Client: The target is a pentapeptide repeat protein from Microseira wollei: MLNNADLRNAQLDGVKLVIADLSNADLTHASWRKAKLMGAILRDSNLSGADLSYADLSDADLRNAKLVGAKLVGANLSAADLSGADLSGANLEGAELSDAKL

The starting nanobody, numbered sequentially along its chain, is: QVQLQESGGGLVAAGGSLRLSCAASGNISGIYSMGWYRQAPGKERELVASIESDGRTNYADSVKGRFTISRDNAKNTVYLAMASLKPEDTAVYYCAALVLEGPRGGGGIGLASNYWGQGTQVTVSS

Predicted complex (target, then binder):
Amino acid sequence: MLNNADLRNAQLDGVKLVIADLSNADLTHASWRKAKLMGAILRDSNLSGADLSYADLSDADLRNAKLVGAKLVGANLSAADLSGADLSGANLEGAELSDAKL
Amino acid sequence: QVQLQESGGGLVAAGGSLRLSCAASGNISGIYSMGWYRQAPGKERELVASIESDGRTNYADSVKGRFTISRDNAKNTVYLAMASLKPEDTAVYYCAALVLEGPRGGGGIGLASNYWGQGTQVTVSS
């Protein structure tokens, strides 16, 4: 569906992409403020520099995702799988990480 | 809990170099990564460079080939060597640490804490 998509710099604030397949997508510098991404498949995606502030990423599959410098302020990452993810330089102030795999 | 002390900013002519230092102290065992952000007037903070405990580094595209992040583990200090400086590099530079706490592998409340230094001004004159 959106696997392998090129969405660099996309303006996607508030979009609803629940359980969407975004695996291997290039989402660098995309804006996803307040997006609804519950259960989204983001495995191996590149979210570096993306703005995911206040997004709902609960139950998302973020295995091996690049989140370098991503803004995750107030994001809901409850029960998300972040195994192998690169969170270098990410801003996670106020993020919910209950039951998340790191 | 984590204290970050920056130094090394200042005024420099275009084409010049500066080296920023950031010493970490306090409860430093949980630090996942350290790095440098910058904030130009009217802009949001952006990542410049980061370094993980295993030495892996990341750079913003705008600074690749000009800036180098490194660390001295004995001093718990991270450095940013900035070369070929441009007027667009003018910003307040903040040292940052990301600490991840809580149970790994699920089960319980996870916490993330970002710590920031006070910032050091870098001004590049044309």

Consultant: Every structure and outcome here comes from computation, not measurement.

Client: Does changing glycine 108 to tyrosine leave the binder's affinity intact?

Consultant: Predicted affinity actually increases. In CDR3, Gly108 only grazes the target's Asp99, whereas Tyr108 rests against its Lys101. The binder's Gly107 also gains a backbone hydrogen bond with the target's Leu102, so the ring may help settle the loop. This variant becomes the template, the design that further replacements build on.

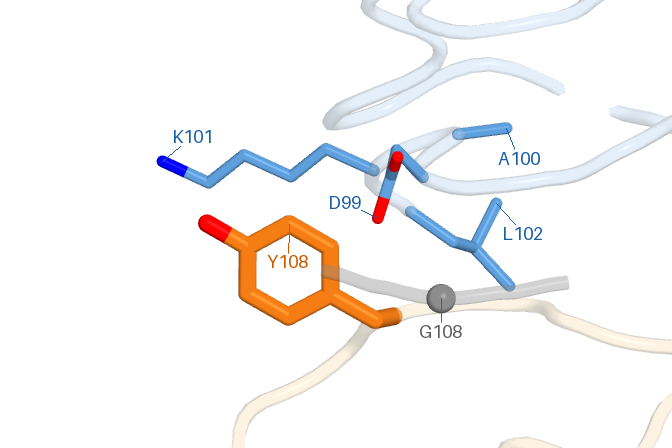
Glycine 108 to tyrosine near target residues Asp99 to Leu102, with the old side chain gray, the new one orange and the target's residues blue. Only one of the repeated predictions is pictured each time, with dashes for its possible hydrogen bonds; some don't hold up in repeat predictions, and the text doesn't count them.

Client: Is the variant with leucine 100 to phenylalanine, arginine 104 to lysine and isoleucine 109 to proline an upgrade or a downgrade?

Consultant: A large predicted downgrade, with no reliable bound structure. In the template's CDR3, Leu100 brushes target leucines and Arg104 forms a salt bridge with the target's Asp99. Ile109 contacts the target's Leu97 and Leu102 and shares a backbone hydrogen bond with its Ala100. Proline lacks an amide hydrogen and could disrupt that pairing, but no replacement is isolated here.

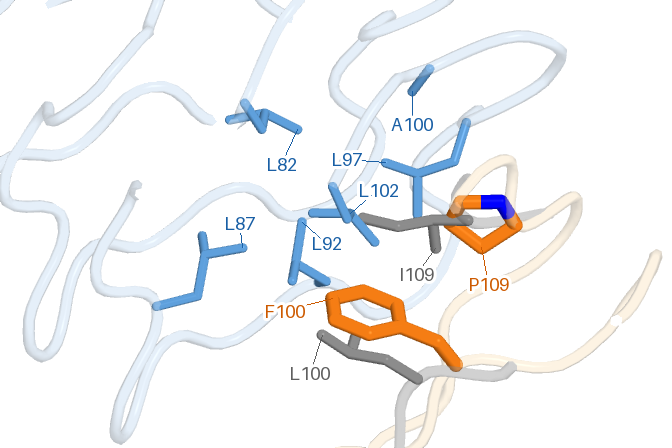
Isoleucine 109 to proline and leucine 100 to phenylalanine, near the target's Leu87, Leu97, Ala100 and Leu102.

Client: What's the verdict on glycine 102 to methionine?

Consultant: Favourable: predicted binding improves. Gly102 in CDR3 has no lasting contact, while Met102 reaches the target's own Leu102. Covering that hydrophobic side chain plausibly outweighs a lost contact between the framework's Leu47 and the target's Gly89. Met102 joins the template.

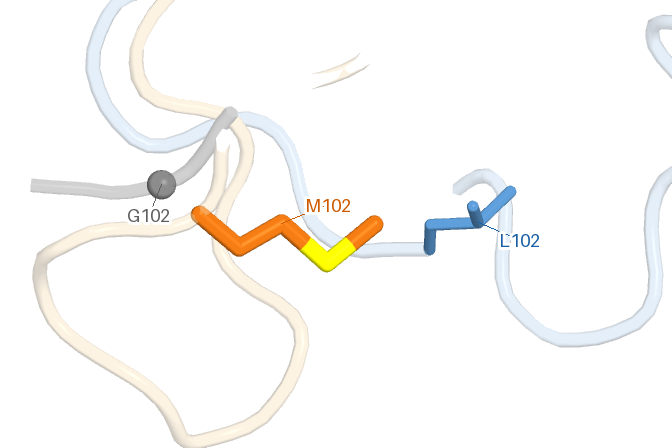
Glycine 102 to methionine beside the target's Leu102.

Client: Does affinity survive returning tyrosine 108 to glycine?

Consultant: No, predicted affinity drops. Glycine hydrogen-bonds to the target's Asp99 through its backbone, but gives up the ring's packing on Asp99 and Lys101. The binder's Arg104 also loses its salt bridge, and its Leu47 leaves the target's Val68 and Gly69. The new bonds apparently cannot compensate, so Tyr108 stays.

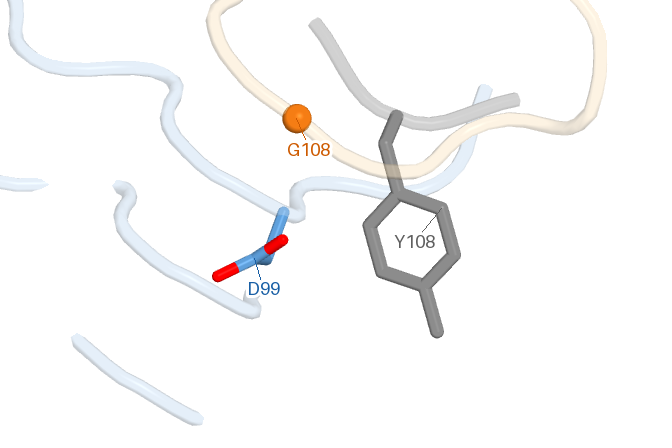
Tyrosine 108 to glycine beside the target's Asp99.

Client: Is tyrosine 32 to asparagine an upgrade or a downgrade?

Consultant: A severe downgrade in the predictions, which no longer place the binder with confidence. Tyr32 in CDR1 lies against the target's Leu87 and hydrogen-bonds to its backbone. Asparagine can form hydrogen bonds too, but probably lacks the necessary reach and broad packing surface.

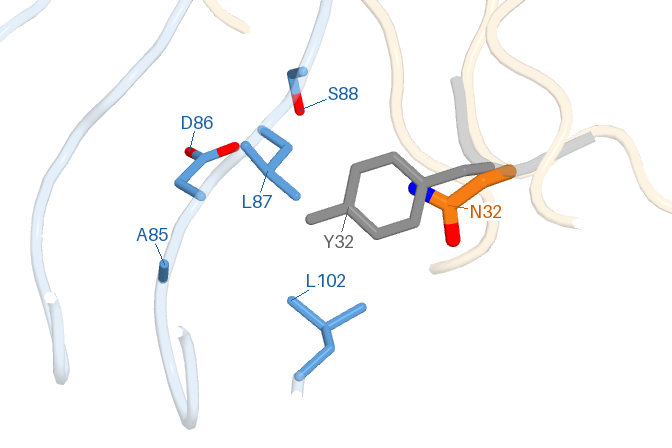
Tyrosine 32 to asparagine near the target's Ala85, Asp86, Leu87 and Ser88.

Client: What's the verdict on glycine 107 to leucine?

Consultant: Unfavourable, with much weaker predicted binding and no dependable pose. Gly107 pairs its backbone with that of the target's Leu102. A leucine side chain may crowd this close approach, or prevent a bend in CDR3 that glycine makes easily.

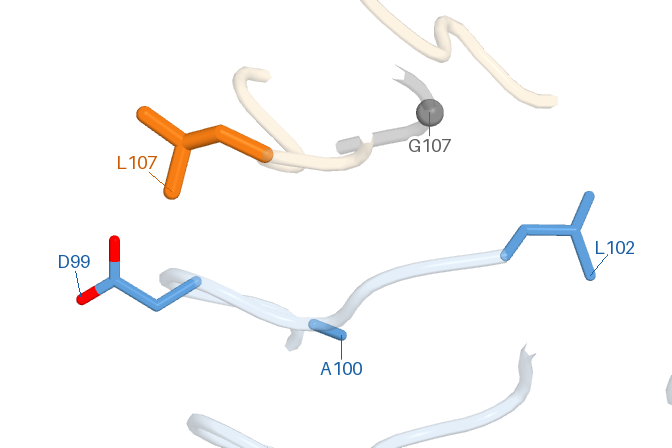
Glycine 107 to leucine near the target's Asp99, Ala100 and Leu102.

Client: Do glutamate 52 to asparagine, proline 103 to glycine and leucine 111 to arginine together leave affinity intact?

Consultant: Predicted affinity actually rises. Glu52 in CDR2 hydrogen-bonds to the target's Ser88 but puts a negative charge near its Asp86. Neutral Asn52 only skims Ser88, and the binder's Tyr32 now packs there. CDR3 positions 103 and 111 make no stable contact before or after. Relief of charge repulsion is a reasonable explanation, though the credit belongs to the group, and all three enter the template.

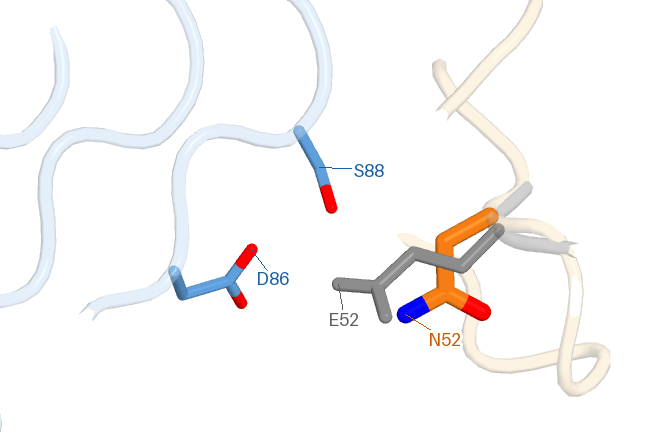
Glutamate 52 to asparagine beside the target's Asp86 and Ser88.

Client: Upgrade or downgrade for tyrosine 32 to leucine, serine 33 to glycine and asparagine 114 to arginine?

Consultant: A steep predicted downgrade, leaving no credible complex. The template's Tyr32, Ser33 and Asn114 all hydrogen-bond to target backbone: Tyr32 at Ala85 and Leu87, Ser33 at Gly89, and Asn114, in CDR3, at Ala90, Leu92 and Glu93. Such bonds need precise geometry, so any of these replacements could be responsible.

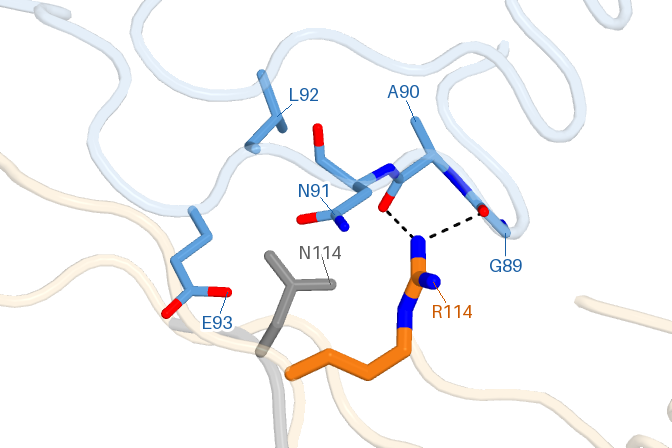
Asparagine 114 to arginine beside target residues Gly89 to Glu93.

Client: What's the verdict on tyrosine 32 to phenylalanine, serine 33 to aspartate and methionine 102 to glycine?

Consultant: Strongly unfavourable for predicted binding, and the pose becomes uncertain. Phenylalanine lacks tyrosine's hydroxyl, aspartate brings charge near the target's Gly89 backbone, and glycine surrenders the contact with its Leu102. Earlier templates dock with Gly102, so suspicion falls mainly on the CDR1 pair.

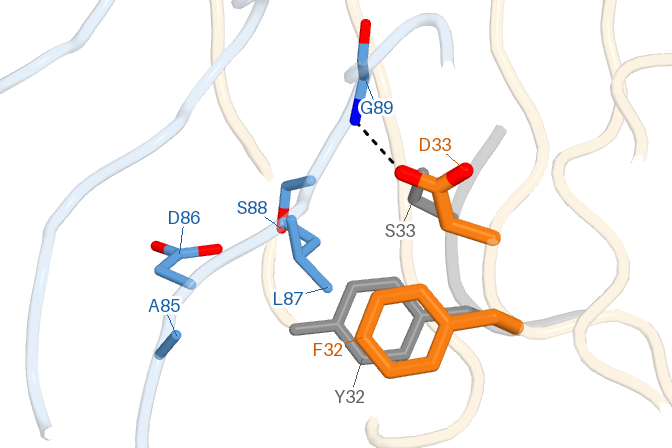
Tyrosine 32 to phenylalanine and serine 33 to aspartate, along target residues Ala85 to Gly89.

Client: Does leucine 100 to isoleucine preserve affinity?

Consultant: Predicted affinity goes up. The binder's Leu100 makes only glancing contact with the target's Leu87, Leu92 and Leu102, while Ile100 sits properly against Leu102. Both are hydrophobic and equal in size, so branching closer to the backbone probably gives a better fit. Ile100 is carried forward.

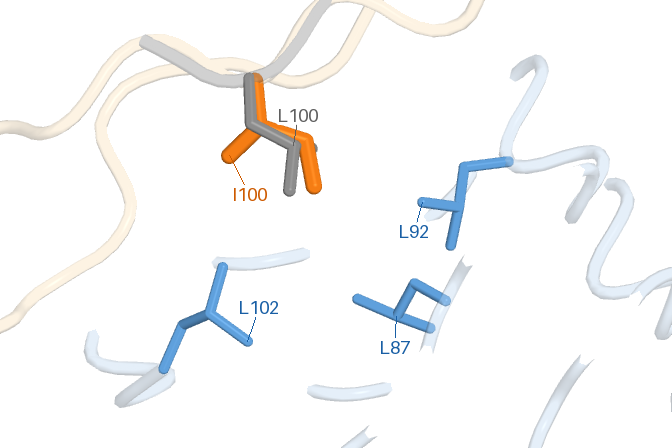
Leucine 100 to isoleucine near the target's Leu87, Leu92 and Leu102.

Client: Is isoleucine 100 to arginine an upgrade or a downgrade?

Consultant: A major predicted downgrade, without a trustworthy pose. It exchanges the hydrophobic contact on the target's Leu102 for a long, charged side chain. The surrounding leucines offer that charge no partner, which likely explains why leucine and isoleucine fare better.

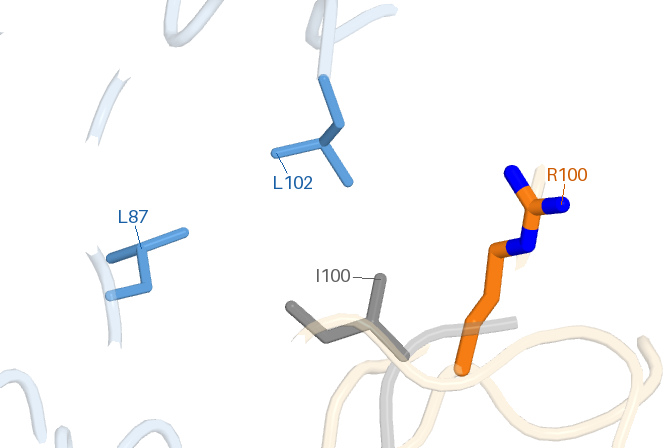
Isoleucine 100 to arginine near the target's Leu87 and Leu102.

Client: What's the verdict on asparagine 58 to histidine?

Consultant: Neutral. Predicted binding is about the same. Either side chain at this CDR2 position leans on the target's Val68, so the ring seems to add little. The template keeps Asn58.

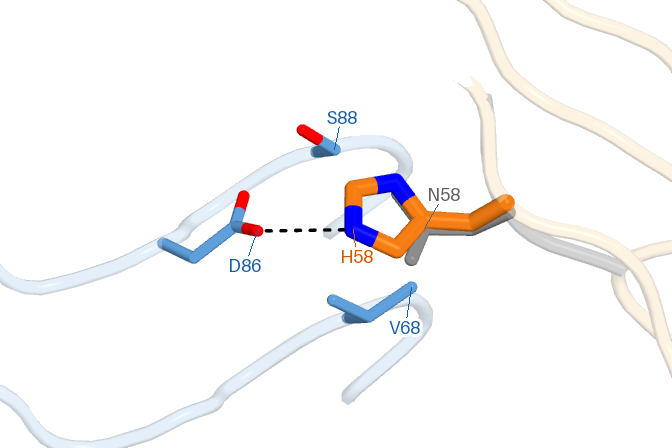
Asparagine 58 to histidine near the target's Val68, Asp86 and Ser88.

Client: Does affinity hold with tyrosine 32 to phenylalanine, alanine 112 to valine and asparagine 114 to arginine?

Consultant: No, predicted affinity falls sharply and no convincing pose remains. The replacements at 32 and 114 alter groups that hydrogen-bond to target backbone, while valine adds bulk where Ala112 in CDR3 meets the target's Leu92. Their separate effects cannot be told apart.

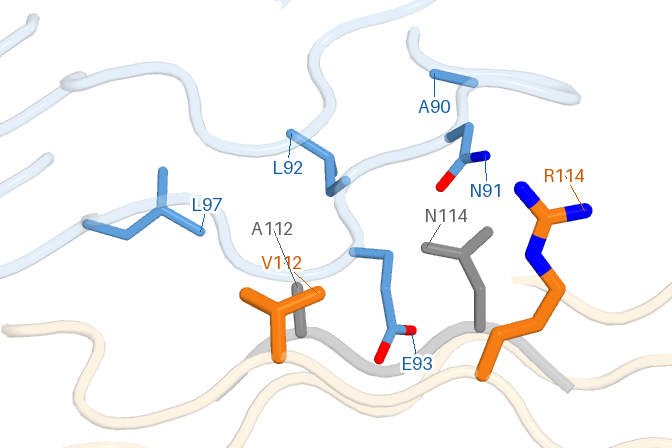
Asparagine 114 to arginine and alanine 112 to valine, near target residues Ala90 to Glu93 and Leu97.

Client: Is alanine 112 to aspartate an upgrade or a downgrade?

Consultant: A large downgrade, as modelled, with the binder's placement unresolved. Alanine's methyl group fits against the target's Leu92. Aspartate is larger and charged, and would probably have to shed water beside that leucine with little in return.

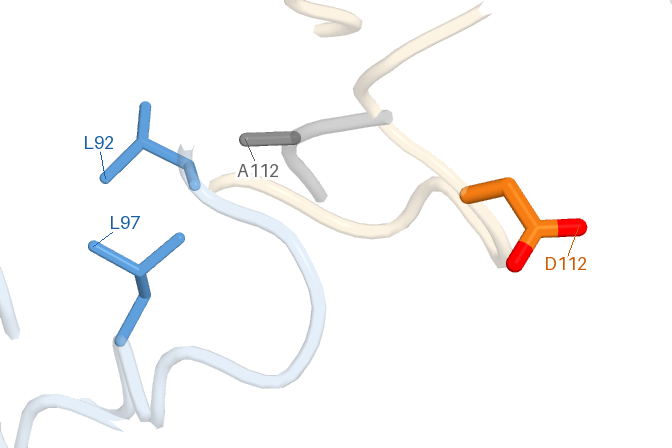
Alanine 112 to aspartate near the target's Leu92 and Leu97.

Client: What's the verdict on arginine 104 to histidine?

Consultant: Neutral, with essentially unchanged predicted binding. Arg104 forms a salt bridge with the target's Asp99, whereas His104 finds no consistent partner. The bridge appears dispensable, perhaps because water competes for both charges. The template retains Arg104.

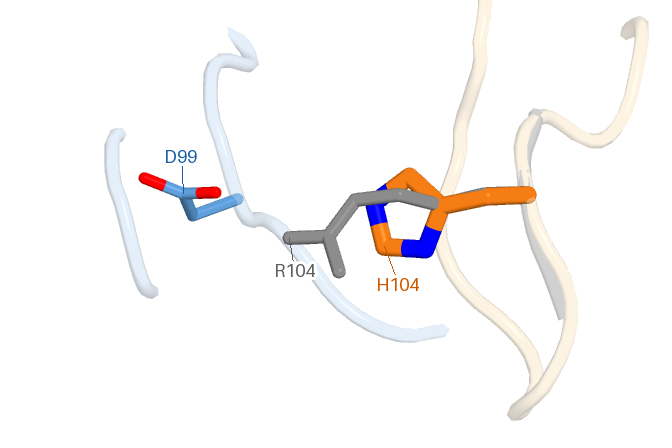
Arginine 104 to histidine near the target's Asp99.

Client: Do tyrosine 32 to valine, isoleucine 109 to methionine and alanine 112 to tyrosine leave affinity intact?

Consultant: No, predicted affinity drops steeply, and the complex is poorly defined. Valine removes the ring and hydroxyl at the target's Leu87, methionine reshapes the contact with its Leu97 and Leu102, and tyrosine may overcrowd its Leu92. Hydrophobic character alone seems insufficient, though the culprit is unknown.

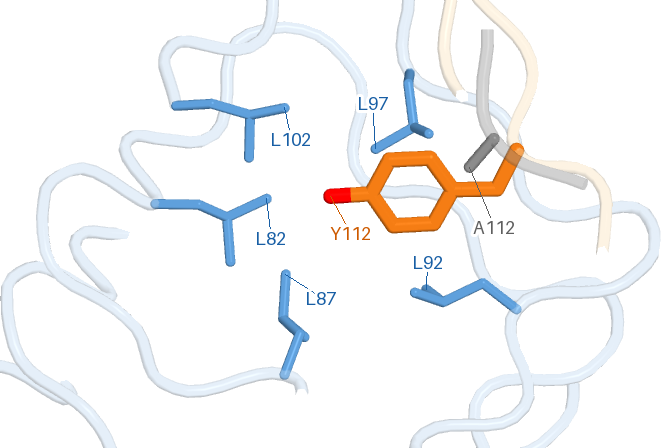
Alanine 112 to tyrosine near the target's Leu87, Leu92, Leu97 and Leu102.

Client: Is serine 33 to asparagine an upgrade or a downgrade?

Consultant: A pronounced predicted downgrade, with no settled binding position. Ser33 nestles against the target's Ser88 and hydrogen-bonds to the backbone of its Gly89. Asparagine is also polar, but its longer side chain probably cannot reproduce that close geometry.

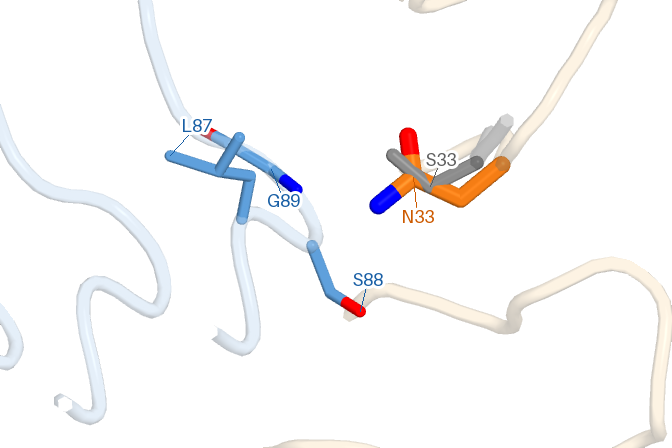
Serine 33 to asparagine near the target's Leu87, Ser88 and Gly89.

Client: What's the verdict on serine 33 to threonine, arginine 56 to glutamate and isoleucine 109 to threonine?

Consultant: Unfavourable, with far weaker predicted binding and no reliable pose. Thr33 adds a methyl beside the target's Ser88. In CDR2, Glu56 replaces a salt bridge to the target's Asp86 with a like charge. Thr109 offers less hydrophobic surface to its Leu97 and Leu102. Any or all could contribute.

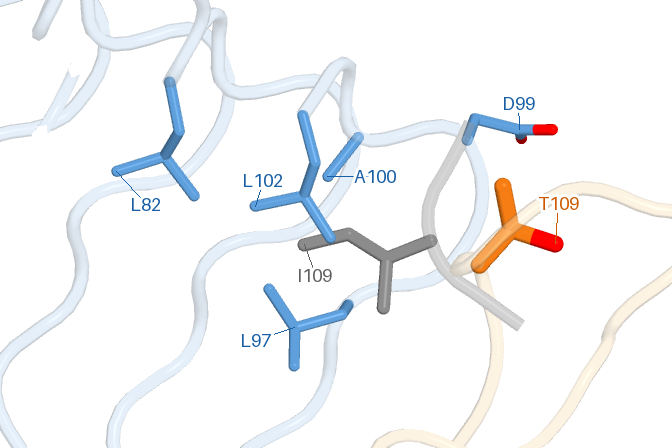
Isoleucine 109 to threonine near the target's Leu97, Ala100 and Leu102.

Client: Which design comes out best overall?

Consultant: The template carrying Asn52, Ile100, Met102, Gly103, Tyr108 and Arg111. It has a confidently modelled interface and far better predicted binding than the starting nanobody.

Its sequence is: QVQLQESGGGLVAAGGSLRLSCAASGNISGIYSMGWYRQAPGKERELVASINSDGRTNYADSVKGRFTISRDNAKNTVYLAMASLKPEDTAVYYCAALVIEMGRGGGYIGRASNYWGQGTQVTVSS

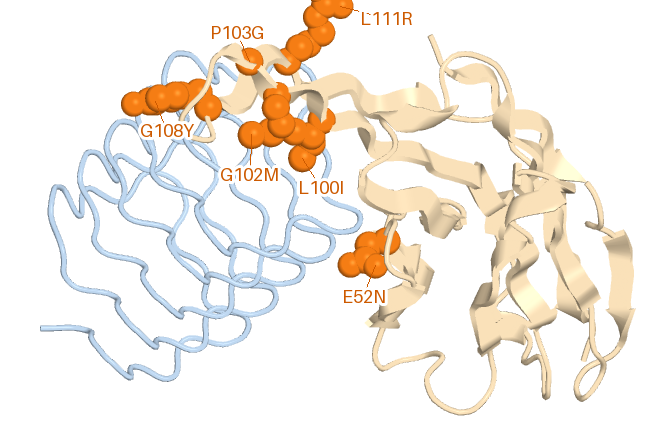
The final complex, with the target pale blue, the binder pale orange and side chains that differ from the start shown as orange spheres.

Client: What does this target want from a binder?

Consultant: The predictions favor hydrogen bonds to its backbone alongside well-fitted hydrophobic cover for its leucines. The binder's Tyr32 and small, polar Ser33 hold the target's Ala85 to Gly89 stretch, and Asn114 bonds along Ala90 to Glu93, although Asn114 is only ever replaced in combination. The framework contributes too, with Tyr37 at the target's Gly89, Leu47 at its Val68 and Glu44 at its Lys71.

In CDR3, they favor Ile100, Met102 and Ile109 around the target's Leu102, tyrosine at 108 against its Lys101, glycine at 107 for backbone pairing, and compact Ala112 against its Leu92. Near the target's Asp86, the best design has positive Arg56 and neutral Asn52, neither tested alone. Binder positions 58 and 104 each tolerate histidine.

The predictions argue against charge at binder positions 100 and 112, extra bulk at 33 and 107, and giving up the tyrosines at 32 and 108.